Target, a GIY-YIG domain-containing protein from Archaeoglobales: MVKGRSYILVLKLDRESIVEVGALGKIVFKPGYYLYVGSAKVGVSRICRHFRREKKLKWHIDYLSVVAEPLHAYLFHREECDVAAMLAERFECIPRFGCSDCLCRSHLFYSAKLPTFHAPILRPEDCR

Starting antibody Fv: VH: EVQLVESGGGLVQPKGSLKLSCAASGFTDKRYVDNWVRQAPGKGLEWVARIFGEEANYATYYADSVKDRFTISRDDSQSMLYLQMNNLKTEDTAMYYCVRKIVEKNDYLPNDGFDYWGQGTLVTVSA VL: DIQMTQSTSSLSASLGDRVTISCRASQDIYNELNWYQQKPDGTVKVLIYYASNLQSGVPSRFSGSGSGTDYSLTISNLEQEDIATYFCQQTVSTGYTFGGGTKLEIK

Modelled complex:
């Protein structure tokens, strides 16, 4: 079983989409790849939830994952906020997305190219 | 070409304060993560503090040994890194190195190599 | 906190030798380990990142290996310029803990 303290979920968006993200309101998402940082402290089941399209909309990421295809997740033994801060150095961010417990600007990032990381990968087939 | 130059070290008494500076020059990249690393005389290396860039709201992290006494900060417009050291102890006596990691757009997370090191500035805490 | 142990504090070898420096972590660090060289004049540079990746500009006689809790730095065909102290470092946790160092001398 793959383990970690935090994760990066990679999603693909094929076309520009306008998504209402809870209290954040309507956000225009350009096509490309999105990187979402979350906590894996309670295990991989939370990550596997993101691979399902039919779910209750609880977190900001749930609204995006309805239109964007979740590809896989990378697992890290770093704290969630540290991973978000490090992604902010590398990638354009979606401000105030999913960062209720951190001092970071965002937990959602954008890349025009498919990014890769030197970390264990959790794929949808690992969640069956 | 690329250079990190520390300054501000010196002799200080216990419970005193000192502010270290690090001037960066020759770097063309706009995104980096900066650190202070220290080495007590005759001892090994010890990470002290880390500061991220503007996109990460300048998030900071500290070693337990210096938490609440030291403050790392940076001024991107002047290419400076700082370490404010308060309530100094004899255990803080060390060479202090300014360390920079250049952040690339893709790959190498969790590659946190400390890419560039300065020559160091000596801090001596002595009664 | 993750403790990093370099059990050999100093090591002597001859020019041309193959030298291996060991580093052990107190828990699994998932290959998040770097190696640094500190020359006698105090200058420091990174040699290896993520356990086995050679930093650009570092001679190919340096290599890193290991996994889990046990890691090694190998220097093949030892040269005079390799006189230095070598440190491992974990990057899994915010502590970024270094090993105690291994001083390499040439006889």
């Amino acid at each position: 079983m793959v383990k970690g303290r935090s994760y990066i979920l990679v999603l693909k968006l094929d076309r520009e989409s306008i998504v209402e993200v809870g209290a954040l309101g309507k956000i225009v998402f350009k096509p490309g790849y999105y990187l979402y940082v979350g906590s894996a402290k309670v295990g991989v089941s939370r990550i596997c939830r993101h691979f399902r399209r039919e779910k209750k909309l609880k977190w900001h990421i749930d609204y995006l994952s309805v239109v964007a295809e979740p590809l896989h997740a990378y697992l890290f033994h770093r704290e969630e906020c540290d991973v978000a801060a490090m992604l902010a150095e590398r990638f354009e961010c979606i401000p105030r997305f999913g960062c209720s417990d951190c001092l970071c600007r965002s937990h959602l990032f954008y890349s025009a190219k498919l990014p890769t990381f030197h970390a264990p990968i959790l794929r949808p087939e690992d969640c069956r | 070409e690329v250079q990190l130059v520390e300054s501000g070290g010196g002799l200080v008494q216990p419970k005193g304060s000192l502010k270290l500076s690090c001037a960066a020059s020759g770097f063309t990249d706009k995104r980096y993560v900066d650190n202070w690393v220290r080495q007590a005389p005759g001892k090994g290396l010890e990470w002290v503090a880390r500061i991220f860039g503007e996109e990460a709201n300048y998030a900071t992290y500290y070693a337990d040994s210096v938490k609440d006494r030291f403050t790392i900060s940076r001024d991107d417009s002047q290419s400076m890194l700082y370490l404010q050291m308060n309530n100094l102890k004899t255990e803080d006596t060390a060479m202090y190195y300014c360390v920079r990691k250049i952040v690339e757009k893709n790959d190498y997370l969790p590659n946190d190599g400390f890419d560039y090191w300065g020559q160091g500035t000596l801090v001596t805490v002595s009664a | 906190d993750i403790q990093m142990t370099q059990s050999t504090s100093s090591l002597s070898a001859s020019l041309g030798d193959r030298v291996t420096i060991s580093c052990r972590a107190s828990q699994d660090i998932y290959n998040e380990l770097n190696w640094y060289q500190q020359k006698p004049d105090g200058t420091v540079k990174v040699l290896i990142y993520y356990a086995s990746n050679l930093q650009s500009g570092v001679p190919s006689r340096f290599s890193g290996s290991g996994s889990g809790t046990d890691y090694s730095l190998t220097i093949s065909n030892l040269e005079q310029e390799d006189i230095a102290t070598y440190f491992c470092q974990q990057t899994v946790s915010t502590g970024y803990t270094f090993g105690g160092g291994t001083k390499l001398e040439i006889k």

The site centres on a helical stretch of the target that presents D82, A85, M86, E89 and R90. Around it lie loops bearing H77 to E79, L103 to R105, and A112 to P120. At the outset, the heavy chain covers the helix, while the light chain meets target H77, R78 and H118. Numbering is sequential along each chain. Structures and outcomes alike are computed, so a prediction rather than an assay decides every comparison. Each mutant is made from the working design, the best so far, and judged against it.

## Heavy-chain N111D

The heavy-chain N111D mutant is predicted to outperform the starting design, and becomes the working design. In CDR-H3, the asparagine only grazes target R90, and the aspartate only grazes target R78. Elsewhere, heavy-chain E55 loses a salt bridge to target R105 and heavy-chain D107 a backbone hydrogen bond to target R90. The contacts do not explain the gain, although a negative charge may suit the neighbourhood of two arginines.

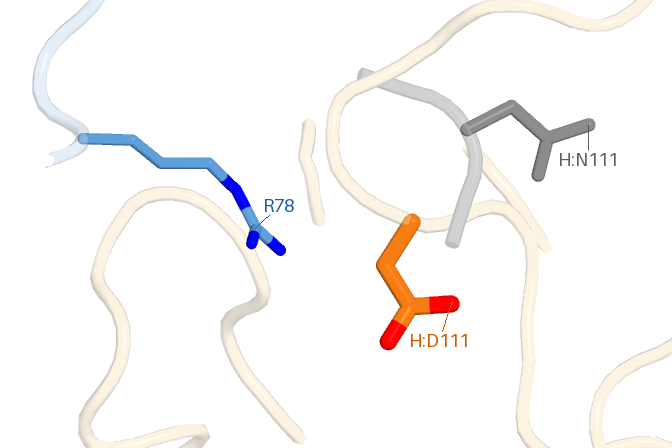
Heavy-chain N111D beside target R78, with the old side chain in gray, the new one in orange and target residues in blue. Throughout, dashed lines are the polar contacts of just the one model drawn; the text follows the consensus of the predictions, so the two can differ.

## Heavy-chain G53S

The heavy-chain G53S mutant is a stronger predicted binder than the working design, and replaces it. The CDR-H2 glycine hydrogen-bonds to target E89 through its backbone. Serine keeps that bond and adds another from its side chain, while heavy-chain R31 gains packing against the same glutamate. A hydroxyl is a compact donor for a carboxylate, which probably accounts for the improvement.

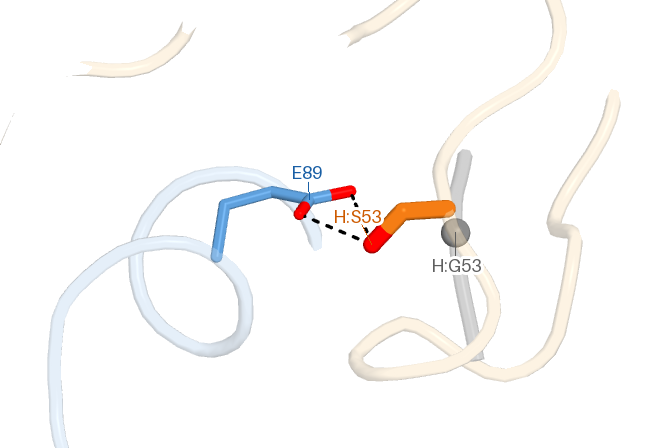
Heavy-chain G53S with target E89.

## Heavy-chain F52E

With heavy-chain F52E, the modelled hold on the target is far looser, and F52 stays. This CDR-H2 phenylalanine lies against target A85, M86 and E89. The mutant cannot be placed reliably, so its contacts are unknown. Glutamate presumably fails twice over, removing a broad nonpolar surface and bringing negative charge near target D82 and E89.

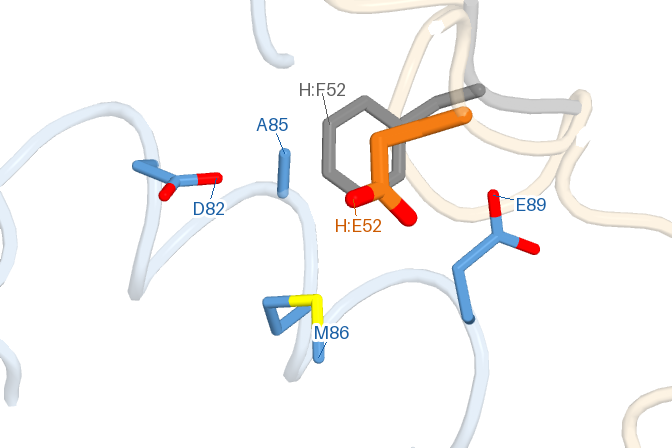
Heavy-chain F52E, laid onto the earlier design's pose, with target D82, A85, M86 and E89.

## Light-chain G95L

When the binder takes on light-chain G95L, the computed result is improved binding, and the substitution is kept. Neither residue at this CDR-L3 position makes lasting contact with the target. Its neighbour, light-chain T94, however, gains hydrogen bonds to target D82 and the backbone of target E79. Heavy-chain L109 and P110 lose packing against target L87 and F76, respectively. Replacing a flexible glycine may help indirectly, by settling the loop into a shape that presents T94.

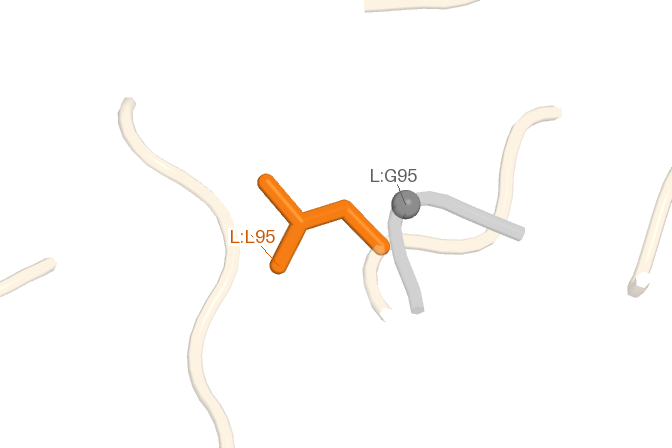
Light-chain G95L, with no target residue close enough to be drawn.

## Heavy-chain N106Y

Heavy-chain N106Y yields a much looser predicted binder and is discarded. The CDR-H3 asparagine brushes target R90 and F91, whereas tyrosine packs against F91. Meanwhile, heavy-chain F52 loses contact with target M86, and at target R78 a salt bridge from heavy-chain D112 replaces a hydrogen bond from light-chain Y96. The large ring may gain its contact at the expense of the wider fit.

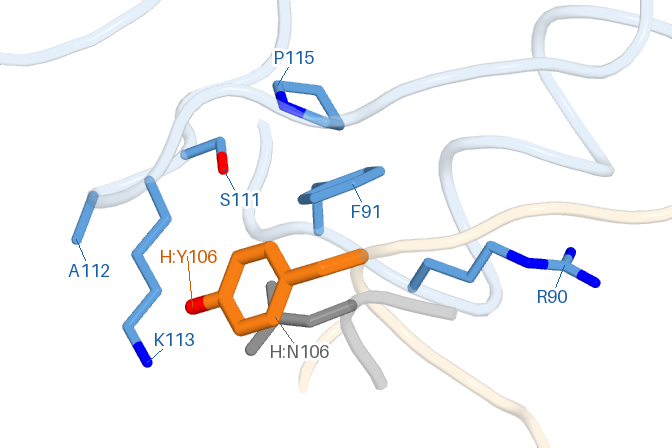
Heavy-chain N106Y among target R90, F91, K113 and P115.

## Heavy-chain S53I

Predicted affinity falls sharply following heavy-chain S53I, so serine remains. No dependable pose emerges for the mutant. Isoleucine cannot supply the serine's side-chain hydrogen bond to target E89, but neither can glycine, which is tolerated. The likelier problem is therefore a branched, nonpolar group crowding the carboxylate.

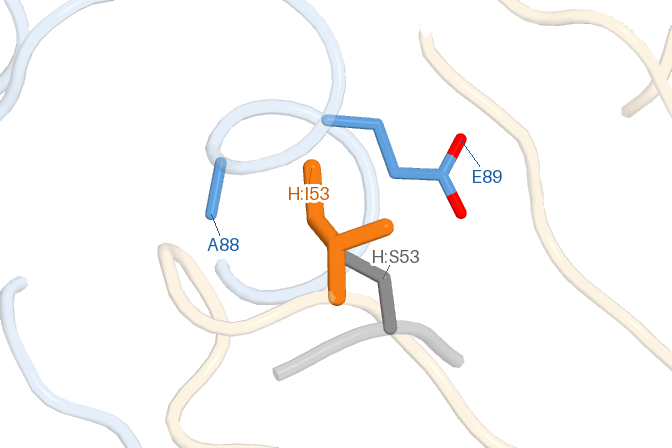
Heavy-chain S53I near target A88 and E89.

## Light-chain N53G

The light-chain N53G mutant roughly matches the working design in predicted binding and is not adopted. Neither asparagine nor glycine at this CDR-L2 position engages the target consistently. Light-chain Y96 loses its hydrogen bond and packing with target R78, while heavy-chain D112 gains a salt bridge to it. That exchange also accompanies heavy-chain N106Y, so it is unlikely to explain that mutant's large loss by itself.

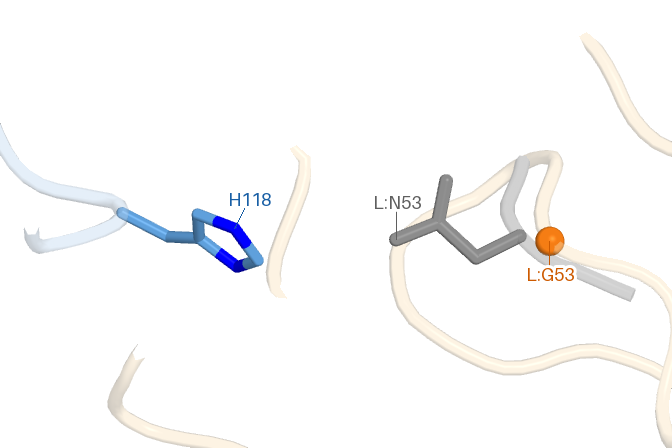
Light-chain N53G with target H118.

## Heavy-chain E54R

The heavy-chain E54R mutant is a weaker predicted binder, and the glutamate is retained. Both residues hydrogen-bond to target R105 through the CDR-H2 backbone, but arginine also sets one positive charge beside another. Repulsion is the natural inference. Light-chain T94 also loses its bond to the backbone of target E79, and the same exchange of partners recurs at target R78.

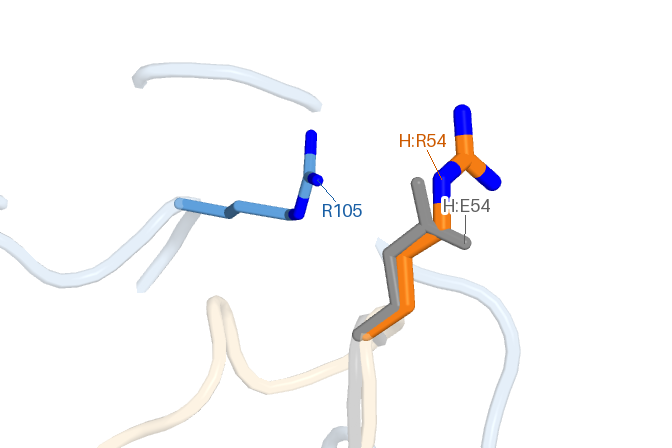
Heavy-chain E54R beside target R105.

## Heavy-chain S53H

With heavy-chain S53H, the computed grip on the target is much looser, and the working design stands. Histidine bonds to the backbone of target E89 in place of the serine's two hydrogen bonds, and the binder shifts. Heavy-chain R31 leaves E89 for the backbone of target R90. New contacts, including a salt bridge from heavy-chain K101 to target E89, do not compensate. Taken together, glycine, serine, isoleucine and histidine suggest a position with room only for a small residue, preferably one with a hydroxyl.

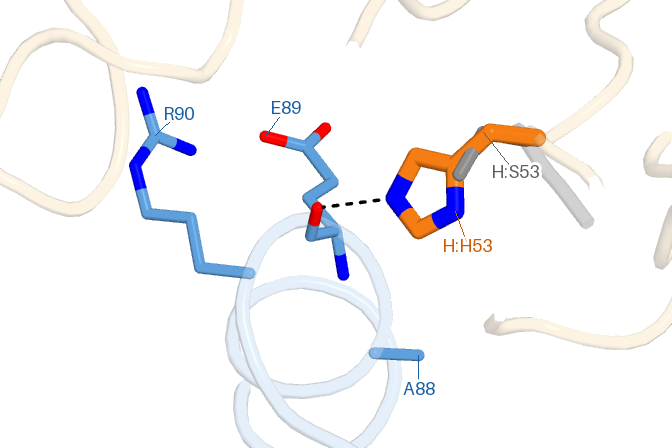
Heavy-chain S53H, with the old binder laid onto the new pose, near target A88, E89 and R90.

## Light-chain T94Y

Were the binder to take on light-chain T94Y, a large loss of binding would be expected, so it is not carried forward. The CDR-L3 threonine nestles against target E79 and D82, hydrogen-bonding to the backbone of the first and the side chain of the second. The mutant's placement is too uncertain to interpret. Tyrosine also has a hydroxyl, but probably holds it too far out to make these bonds.

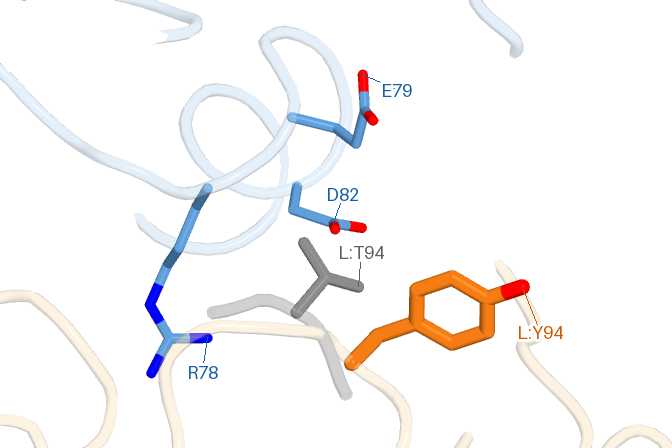
Light-chain T94Y with target R78, E79 and D82.

## Heavy-chain L109Q

Heavy-chain L109Q yields a tighter predicted binder, which becomes the working design. The CDR-H3 leucine packs against target M86, R90 and F117 and shares a backbone hydrogen bond with target H118. Glutamine gives these up and merely skims target T116 and H118, and heavy-chain F52 loses contact with target M86. In return, heavy-chain D107 packs against target R90, and heavy-chain Y108 moves from target H118 to F91 and K113. The benefit seems to come from a rearranged loop rather than from the glutamine's own contacts.

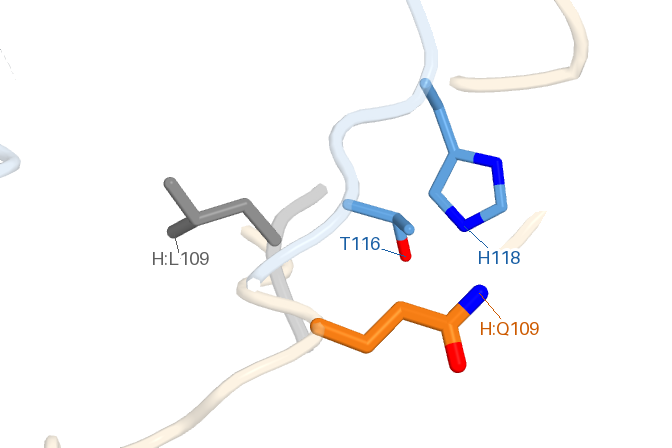
Heavy-chain L109Q, with the old binder laid onto the new pose, near target T116 and H118.

## Heavy-chain Y108F

Modelled affinity drops steeply following heavy-chain Y108F, and the tyrosine stays. In CDR-H3 it rests against target F91, K113 and P115, with a backbone hydrogen bond to target T116. Phenylalanine could in principle do all this, yet the mutant has no trustworthy pose. The hydroxyl appears to matter, though these contacts do not show why.

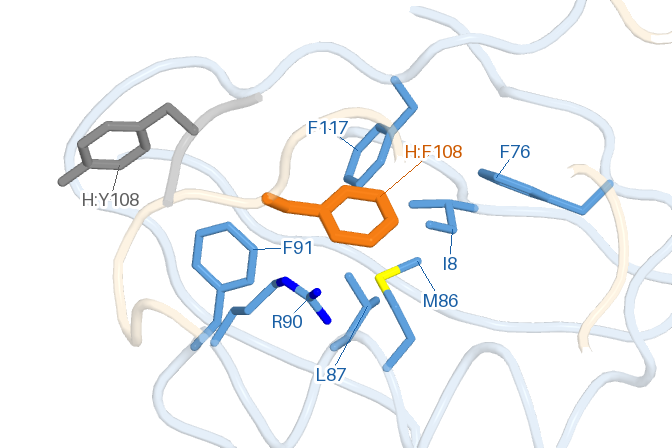
Heavy-chain Y108F, laid onto the earlier design's pose, with target residues including M86, R90, F91 and F117.

## Heavy-chain K105R

The heavy-chain K105R mutant performs about as well as the working design in the prediction, and lysine is kept. The CDR-H3 lysine scarcely reaches target R90. Arginine hydrogen-bonds to the backbones of target A88, E89 and F91 and packs against R90 and F91. These additions bring no clear gain, perhaps because immobilising and desolvating a long, charged side chain costs as much as they return.

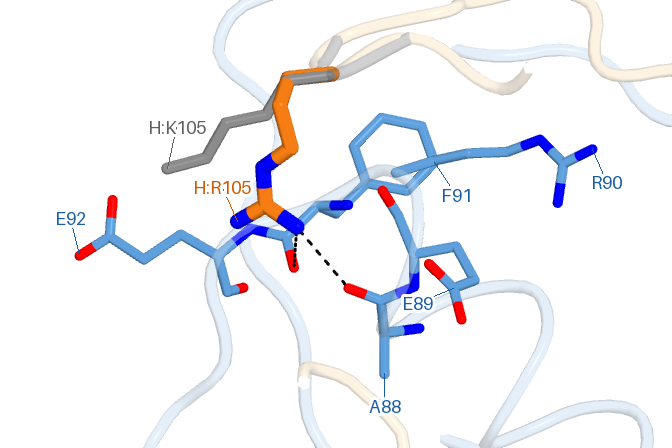
Heavy-chain K105R beside target residues A88 to E92.

## Light-chain V92S

The light-chain V92S mutant is a stronger predicted binder than the working design, and is adopted. The CDR-L3 valine packs against target H77, whereas serine makes only glancing contact with H77 and R78. Light-chain Y30 now packs against the histidine, and light-chain D28 gains a backbone hydrogen bond to it. The smaller residue may leave room for CDR-L1 to close in.

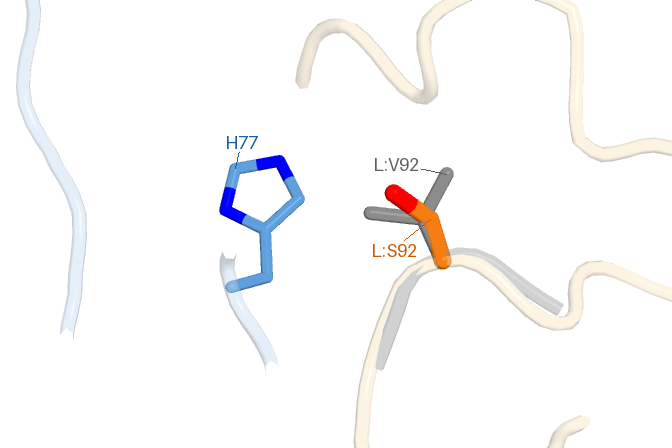
Light-chain V92S with target H77.

## The resulting design

This last mutant is the best overall, with far better predicted binding than the start and a confidently modelled interface. It carries heavy-chain G53S, N111D and L109Q, and light-chain V92S and G95L.

Final sequences: VH: EVQLVESGGGLVQPKGSLKLSCAASGFTDKRYVDNWVRQAPGKGLEWVARIFSEEANYATYYADSVKDRFTISRDDSQSMLYLQMNNLKTEDTAMYYCVRKIVEKNDYQPDDGFDYWGQGTLVTVSA VL: DIQMTQSTSSLSASLGDRVTISCRASQDIYNELNWYQQKPDGTVKVLIYYASNLQSGVPSRFSGSGSGTDYSLTISNLEQEDIATYFCQQTSSTLYTFGGGTKLEIK

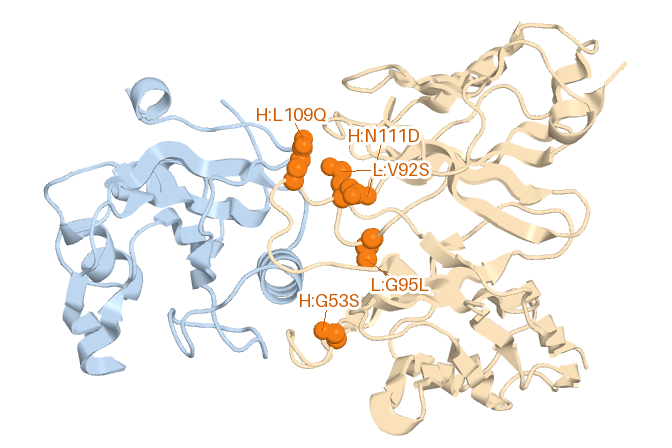
The final complex, with the target in pale blue, the binder in pale orange and side chains that differ from the start as orange spheres.

## What the target asks of a binder

On the target helix, the predictions favor an aromatic heavy-chain F52 against A85 and E89, with a small hydrogen-bond donor, heavy-chain S53, beside it. Light-chain T94 supplies another short hydroxyl-bearing side chain for target E79 and D82. In the final model, acidic heavy-chain D107 and D112 pair with target R90, and D112 also with target R78. Heavy-chain P110 covers target M86 and F117, while heavy-chain Y108, where tyrosine is favored over phenylalanine, covers target F91, K113 and P115.

The predictions also favor heavy-chain D111 and Q109 and light-chain S92 and L95, which make little direct contact and may act through charge or by positioning their neighbours. They disfavor bulk at heavy-chain 53 and 106 or light-chain 94, an acid at heavy-chain 52, and a positive charge at heavy-chain 54, beside target R105. Extra contacts at one residue do not ensure better predicted binding, so each substitution is best judged across the whole interface.